# Nanobody substitutions against a Paludibacterium denitrificans diguanylate cyclase

The target was diguanylate cyclase from Paludibacterium denitrificans.

Target sequence: MCNKAHLLFIDLDGFKPINDQLGHEAGDQALIEVARRLKCTVGKNDFIGRLGGDEFVVILTQTTDHEDALSMARTLISAISIPMHILSAKIPRTLGASIGIVAISPGARNSNHDTDRSRSRNVSSETLG

Starting nanobody, numbered sequentially like the target: QVQLVESGGGVVQPGRSLRLSCAASGSISIPRIVGWYRQAPGKQRELVASIRVLVDLKNYADSVKGRFTISRDNSKNTMYLQMNSLKPEDTAVYYCYAEYDNDPNLFHPNTDDYWGQGTQVTVSS

Predicted structure:
């Protein structure tokens, strides 16, 4: 029972300096904390994945319109931007995020192979950050 | 296991106020969402107010906006519902609710939901 799905591509701002200044263990801690915050923020039926490095993906399955997806994206940025305590740092570190939003029409084409590339995905995109 | 205990319900006249409390015990983790639901006789349980805890984002049902305020005391693991300008339509059993993510190995939330036993609020002359 889902009107739309939205795919959020999340790219962390300020992650490389943590690795460079505080080492890879600190960077790993930051990524673990970001993942925790994403899980604490999305809905029960949403999905979170890591693409690698400082990139995450979220699949929103219960959004009714584009404004729902924008609201969640803003909430995710707020969660990521809360200062975090990292083992080797004397003061809390702050990350930001840039989020690309892509609307997906689940079930629009469930059996056709059709290669109409101009319209085959029913995709729209927006960047927030 | 997490146990939620409500208090503060009662019988009041229209226009008066009540404050409900919900104390949580048995968990050292921070909940994802806490909130209050209510159920009047013969009706479905409905959301009254909630907090998305990490970001302190509060939501209210339209029927209670401007009259009810949800809050949480992190140090006591207790949440509150301040109910002002009570109406007969607010008569219901009020339940506190908490939702915890308890599977660190998943890429999506896998949650345990906890409910209190309910406290009766009756608004009548």

All structures and changes in binding described here were predicted by computation, not measured.

## p.Leu106Pro + p.His108Ile + p.Thr111Val

The first design changed three CDR3 residues of the starting nanobody, whose position on the target was too uncertain to assign contacts. The modelled interface after these substitutions was plausibly more stable, and this design became the parent sequence.

Pro106 rested against target Ala35, the backbone of Ile108 hydrogen-bonded to target Lys39, and Val111 lay against target Lys44. A stiffer, more hydrophobic loop may have settled more readily, but no substitution could be credited individually.

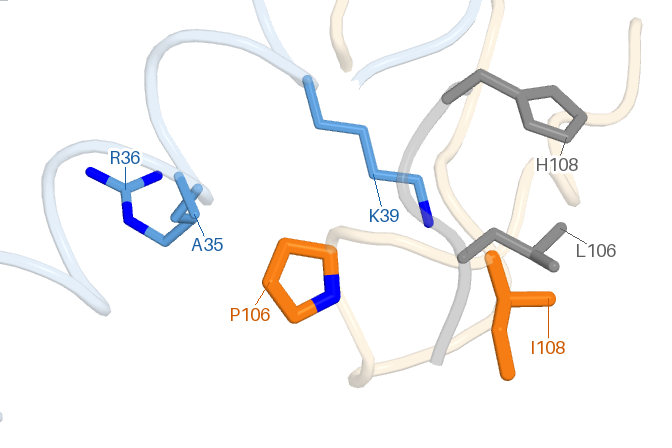
The p.Leu106Pro + p.His108Ile substitutions near target Ala35, Arg36 and Lys39, with the old binder overlaid on the new pose, old side chains in gray, new ones in orange and target residues in blue. Here and below, any dashes link polar atoms that lie close in one sampled model; only those that persist from model to model count as bonds in the text.

## p.Leu54His + p.Pro106Glu + p.Asp113Glu

Binder Leu54, in CDR2, had touched target Arg37 and Ile82. In CDR3, Pro106 had met target Ala35, and Asp113 had formed a salt bridge with target Lys44. For the binder carrying these substitutions, predicted association was strongly disfavored relative to the parent sequence, which was retained.

The design could no longer be placed reliably. Polar groups at two nonpolar contacts were a possible cause, although the longer acid at 113 could also have contributed.

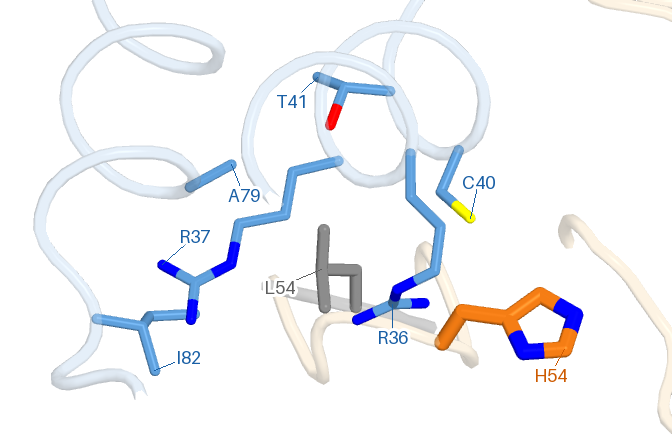
The p.Leu54His substitution beside target Arg37, Cys40, Ala79 and Ile82.

## p.Pro109Ile

Binder Pro109, in CDR3, had rested against Phe47 in a target strand. When introduced into this binder, p.Pro109Ile greatly improved predicted binding, and the design became the new parent sequence.

Ile109 contacted target Lys44 and Ile48. Its branched hydrocarbon side chain probably fitted better between that loop and strand, and removing the proline ring may also have relaxed the backbone.

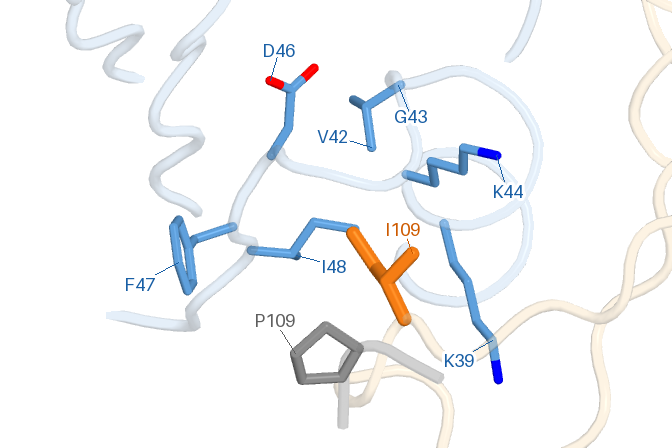
The p.Pro109Ile substitution among target Lys44, Phe47 and Ile48.

## p.Leu57Pro

Binder Leu57, in CDR2, had only grazed Thr75 on a target helix. The modelled interface after p.Leu57Pro was plausibly less stable, so the substitution was dropped.

Pro57 grazed the same residue, leaving the result unexplained by contacts. Proline may have distorted CDR2.

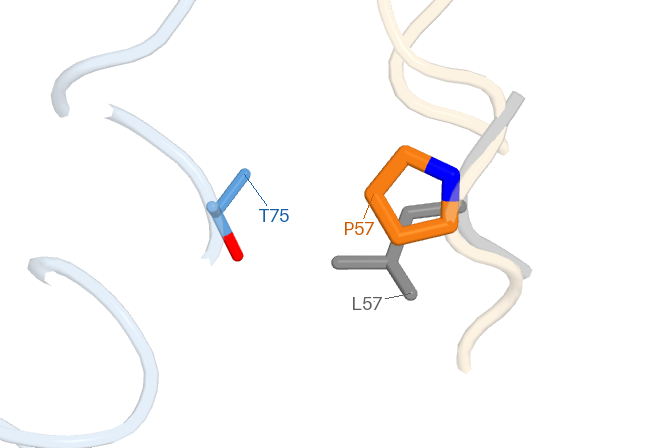
The p.Leu57Pro substitution next to target Thr75.

## p.Val111Lys

Binder Val111 had lain against Lys44 in a target loop. With p.Val111Lys, computed association was heavily disfavored relative to the parent sequence, and valine stayed.

Lys111 touched target Gly43 and Lys44 and hydrogen-bonded to the backbone of target Lys39 and Val42. Binder Arg32, in CDR1, lost its bond to the Lys39 backbone and leaned against Val42, while binder Leu54 gained contact with target Cys40. The lysine probably competed with Arg32 for the same backbone oxygens and added positive charge near two target lysines.

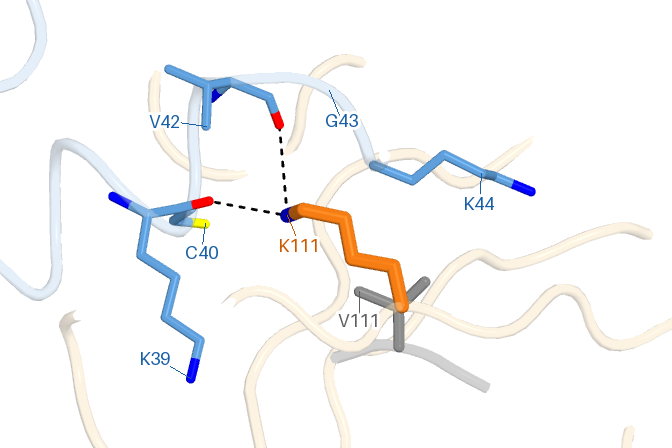
The p.Val111Lys substitution near target Lys39, Val42, Gly43 and Lys44.

## p.Ile109Asp

Binder Ile109 had been nestled against target Lys44 and Ile48. Introducing p.Ile109Asp severely impaired predicted binding, and the parent sequence was kept.

Asp109 only brushed target Lys39 and Lys44. Binder Asp103 lost its backbone hydrogen bond to Lys39, and binder Phe107 lost target Phe56. New contacts from binder Leu54 to target Cys40 and binder Pro106 to target Arg36 did not compensate. Despite the nearby lysines, this site apparently needed nonpolar bulk to seat CDR3.

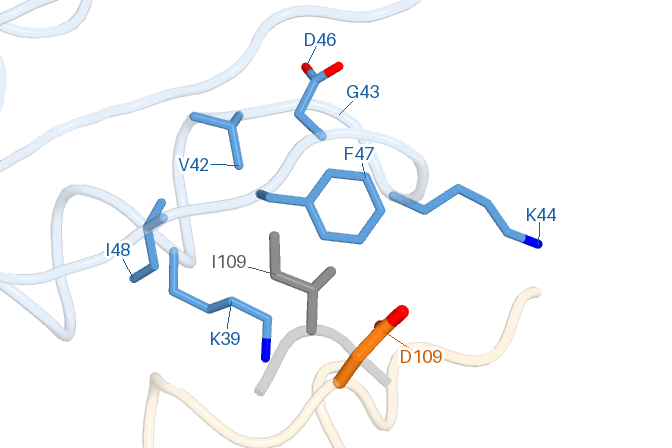
The p.Ile109Asp substitution among target Lys39, Lys44 and Ile48.

## p.Ile33Leu + p.Asp103Ser + p.Phe107Leu

Binder Ile33, in CDR1, had made no lasting target contact. In CDR3, Asp103 had bonded through its backbone to target Lys39, and Phe107 had covered target Ala35, Ile48, Gly49, Arg50 and Phe56. The modelled interface after these substitutions was plausibly about as stable as before, and none was adopted.

Leu33 stayed clear of the target, Ser103 kept the backbone bond, and Leu107 retained only Phe56. Binder Ile109 gained target Val42 and Asp46, while binder Val55 lost target Ser78. The gains may have offset the losses.

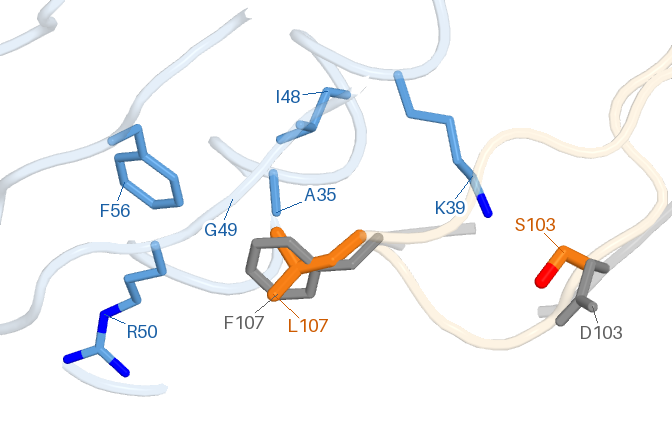
The p.Asp103Ser + p.Phe107Leu substitutions with target Ala35, Lys39, Ile48 and Phe56.

## p.Asp103Ser

This design changed only binder Asp103, whose backbone had hydrogen-bonded to target Lys39. With p.Asp103Ser, predicted association was on par with the parent sequence, which remained in place.

Ser103 made the same bond. Because that bond used the main chain, the acidic side chain was probably dispensable.

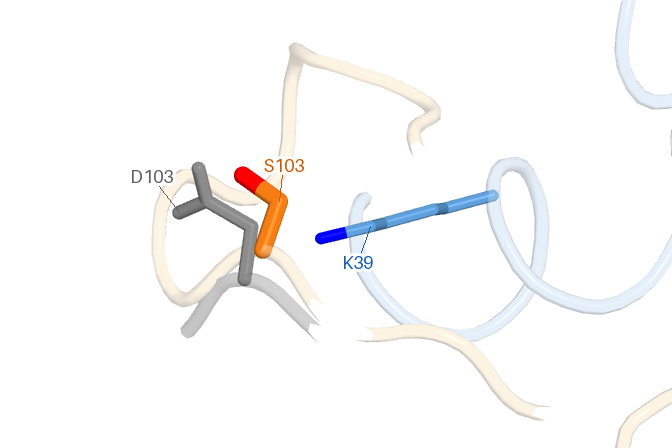
The p.Asp103Ser substitution beside target Lys39.

## p.Ser29Gly + p.Ile33Leu + p.Asp103Ser

Binder Ser29 and Ile33, both in CDR1, had lacked persistent target contacts, while Asp103 had made its backbone bond to target Lys39. Together, these substitutions had essentially no effect on predicted binding and were not carried forward.

Gly29 and Leu33 stayed off the target, Ser103 preserved the bond, and binder Ile109 picked up target Asp46. The changed side chains seemed to contribute little to the interface.

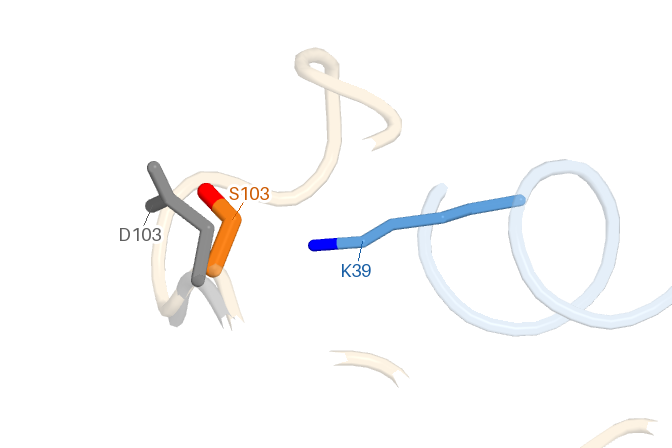
The p.Asp103Ser substitution in this combination, with target Lys39.

## p.Arg52Ala

Binder Arg52, in CDR2, had hydrogen-bonded to the backbone of Thr41 at the end of a target helix. The modelled interface after p.Arg52Ala was plausibly less stable, so arginine was retained.

Ala52 made no sustained contact. Exposed backbone oxygens at a helix end suit a long, positively charged hydrogen-bond donor, and losing that donor likely explained the decline.

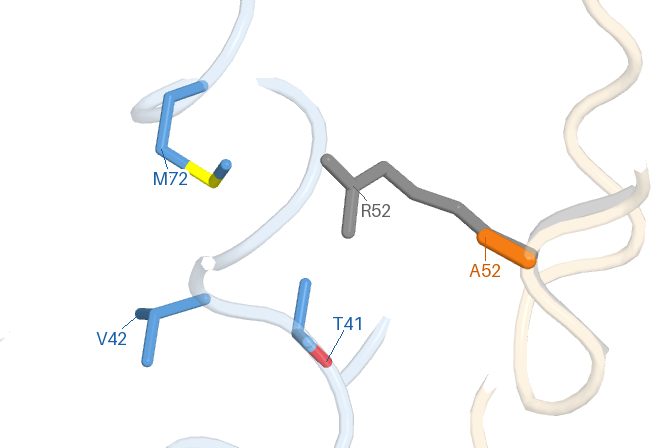
The p.Arg52Ala substitution near target Thr41, Val42 and Met72.

## p.Phe107Glu

Binder Phe107 had bridged Ala35 on a target helix and the target strand residues Ile48, Gly49, Arg50 and Phe56. For the binder carrying p.Phe107Glu, computed association was disfavored relative to the parent sequence, and the substitution was discarded.

Glu107 made only glancing contact with Ile48 and Arg50. A carboxylate probably suited this largely nonpolar patch poorly, even with an arginine nearby.

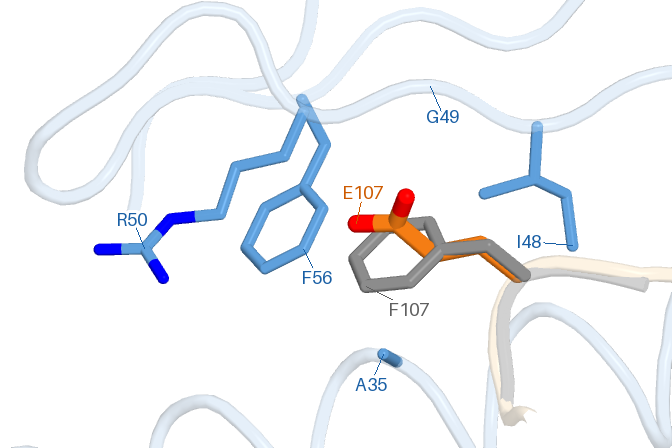
The p.Phe107Glu substitution facing target Ala35, Ile48, Arg50 and Phe56.

## p.Pro31Leu + p.Phe107Leu + p.Asp112Glu

Binder Pro31 in CDR1 and Asp112 in CDR3 had not consistently touched the target, whereas Phe107 had covered the patch around target Ile48 and Phe56. These substitutions left predicted binding about the same, and the parent sequence was unchanged.

Leu31 and Glu112 remained disengaged. Leu107 contacted target Ala35, Ile48 and Phe56, and binder Leu54 gained target Ala79. Hydrophobicity at 107 seemed to matter more than an aromatic ring, although leucine was never tested alone.

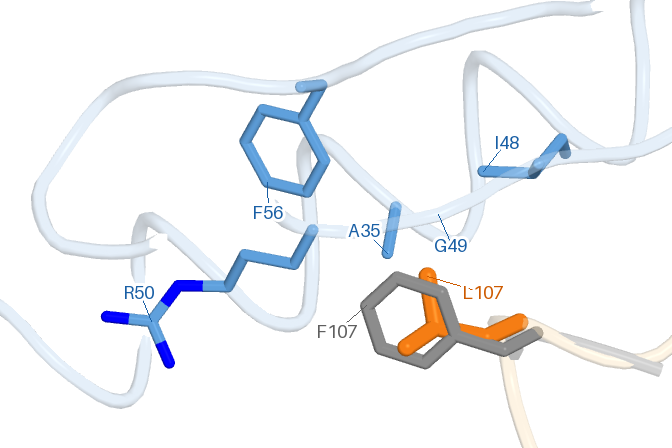
The p.Phe107Leu substitution facing target Ala35, Ile48 and Phe56.

## p.Arg32Asn + p.Arg52Ile + p.Pro104Ala

Binder Arg32 had hydrogen-bonded to the backbone of target Lys39 and Val42, and binder Arg52 to that of target Thr41. Pro104, in CDR3, had skimmed Lys39. The modelled interface after these substitutions was plausibly less stable, and all three were dropped.

Asn32 touched target Cys40 and Ile52 touched Thr41, neither keeping the hydrogen bonds, while Ala104 still skimmed Lys39. Binder Leu57 settled against target Thr75, and binder Ile109 gained target Asp46 and Phe47. The lost bonds probably outweighed this packing, though the individual effects could not be separated.

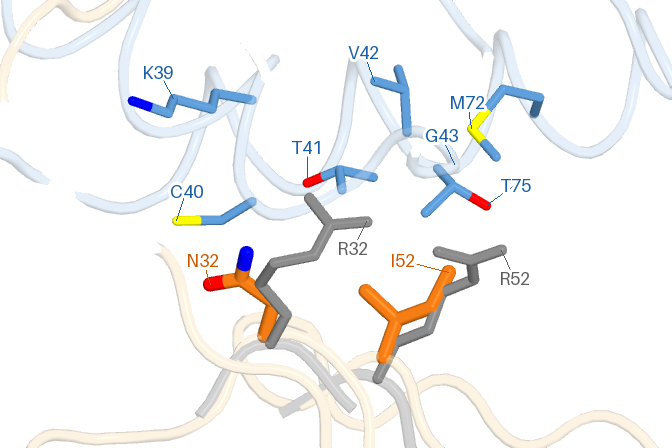
The p.Arg32Asn + p.Arg52Ile substitutions around target Lys39, Cys40, Thr41 and Val42.

## p.Asp101Asn

Binder Asp101, in CDR3, had lain against target Lys39. With p.Asp101Asn, predicted association was disfavored relative to the parent sequence, which was kept.

Asn101 preserved that contact, but binder Val55 lost target Ser78. Since the two side chains are similar in shape, the negative charge may have mattered beside Lys39, even without a modelled salt bridge.

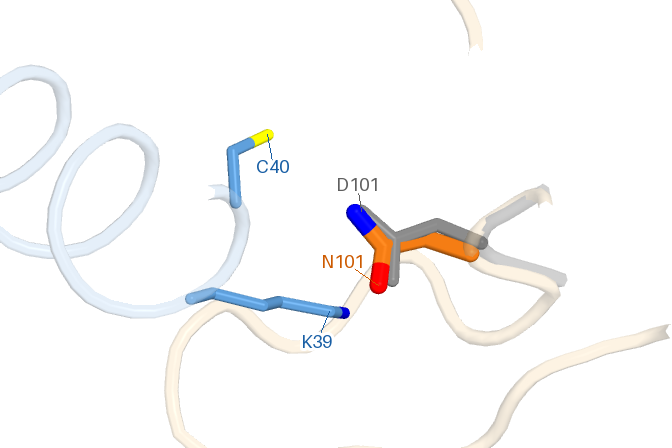
The p.Asp101Asn substitution next to target Lys39 and Cys40.

## p.Pro106Arg

Binder Pro106 had rested on Ala35 of the target helix. When introduced into this binder, p.Pro106Arg sharply impaired predicted binding, so proline stayed.

Arg106 touched target Ile32 as well as Ala35, so contacts alone did not explain the loss. Proline may have held the loop in shape, and a positive charge near target Arg36 and Lys39 may have added a penalty.

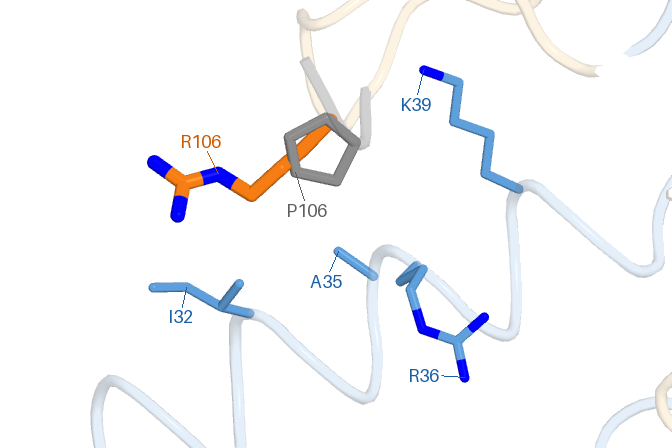
The p.Pro106Arg substitution along target Ile32, Ala35, Arg36 and Lys39.

## p.Pro104Gly

Binder Pro104 had made only marginal contact with target Lys39. The modelled interface after p.Pro104Gly was plausibly less stable, and the substitution was not adopted.

Gly104 was equally peripheral, and binder Ile109 gained target Val42 and Asp46. Contacts did not account for the decline, but glycine may have loosened a loop that bonded to Lys39 through its backbone.

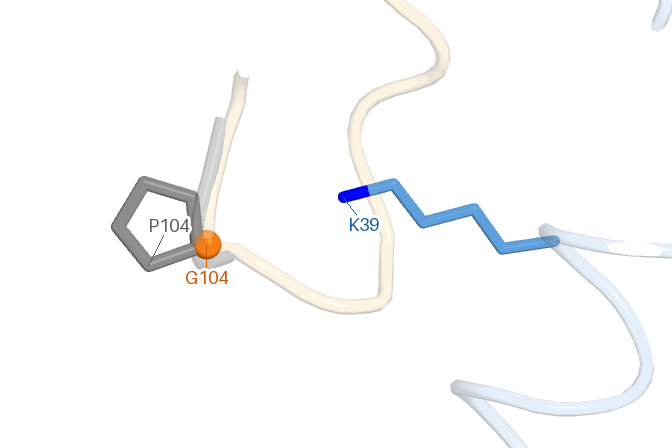
The p.Pro104Gly substitution beside target Lys39.

## Final design

The best design carried p.Leu106Pro + p.His108Ile + p.Pro109Ile + p.Thr111Val. It was predicted to bind far better than the starting nanobody, with moderate confidence in the modelled interface.

Final sequence: QVQLVESGGGVVQPGRSLRLSCAASGSISIPRIVGWYRQAPGKQRELVASIRVLVDLKNYADSVKGRFTISRDNSKNTMYLQMNSLKPEDTAVYYCYAEYDNDPNPFIINVDDYWGQGTQVTVSS

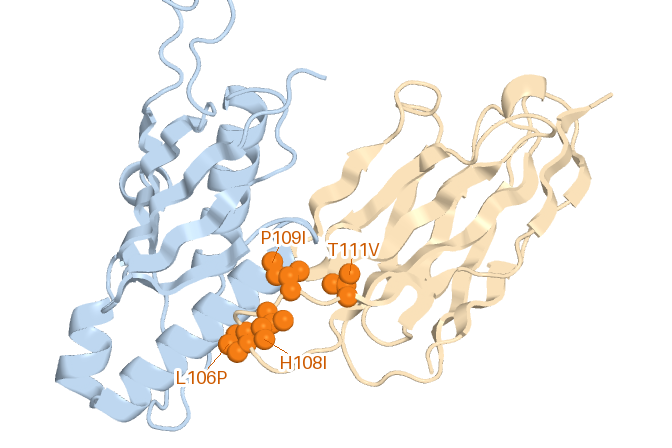
The whole final complex, with the target in pale blue, the binder in pale orange and side chains that differ from the start as orange spheres.

## What the predictions favored for this target

The predictions favored a CDR3 wrapped around target Lys39, bonding to it through the backbone of binder residues 103, 105 and 108. Prolines at 104 and 106 probably supported that shape. Aspartate was preferred to asparagine at 101, whereas 103 tolerated serine.

Nonpolar binder side chains were favored at the neighboring contacts: isoleucine at 109 against target Lys44 and Ile48, valine at 111, and phenylalanine, or possibly leucine, at 107. Binder Arg52 and probably Arg32 were valuable as donors to the target backbone around the helix end. Binder Leu54 and Val55 covered target Arg37, Ser78, Ala79 and Ile82, and binder Asp113 paired with target Lys44, although none of these binder positions was tested alone.

The substitutions to avoid, by prediction, were acids at 107 or 109, arginine at 106, lysine at 111, proline at 57, glycine at 104 and removal of Arg52. Nearby opposite charges did not appear to make up for lost nonpolar packing, and extra contacts did not guarantee better predicted binding.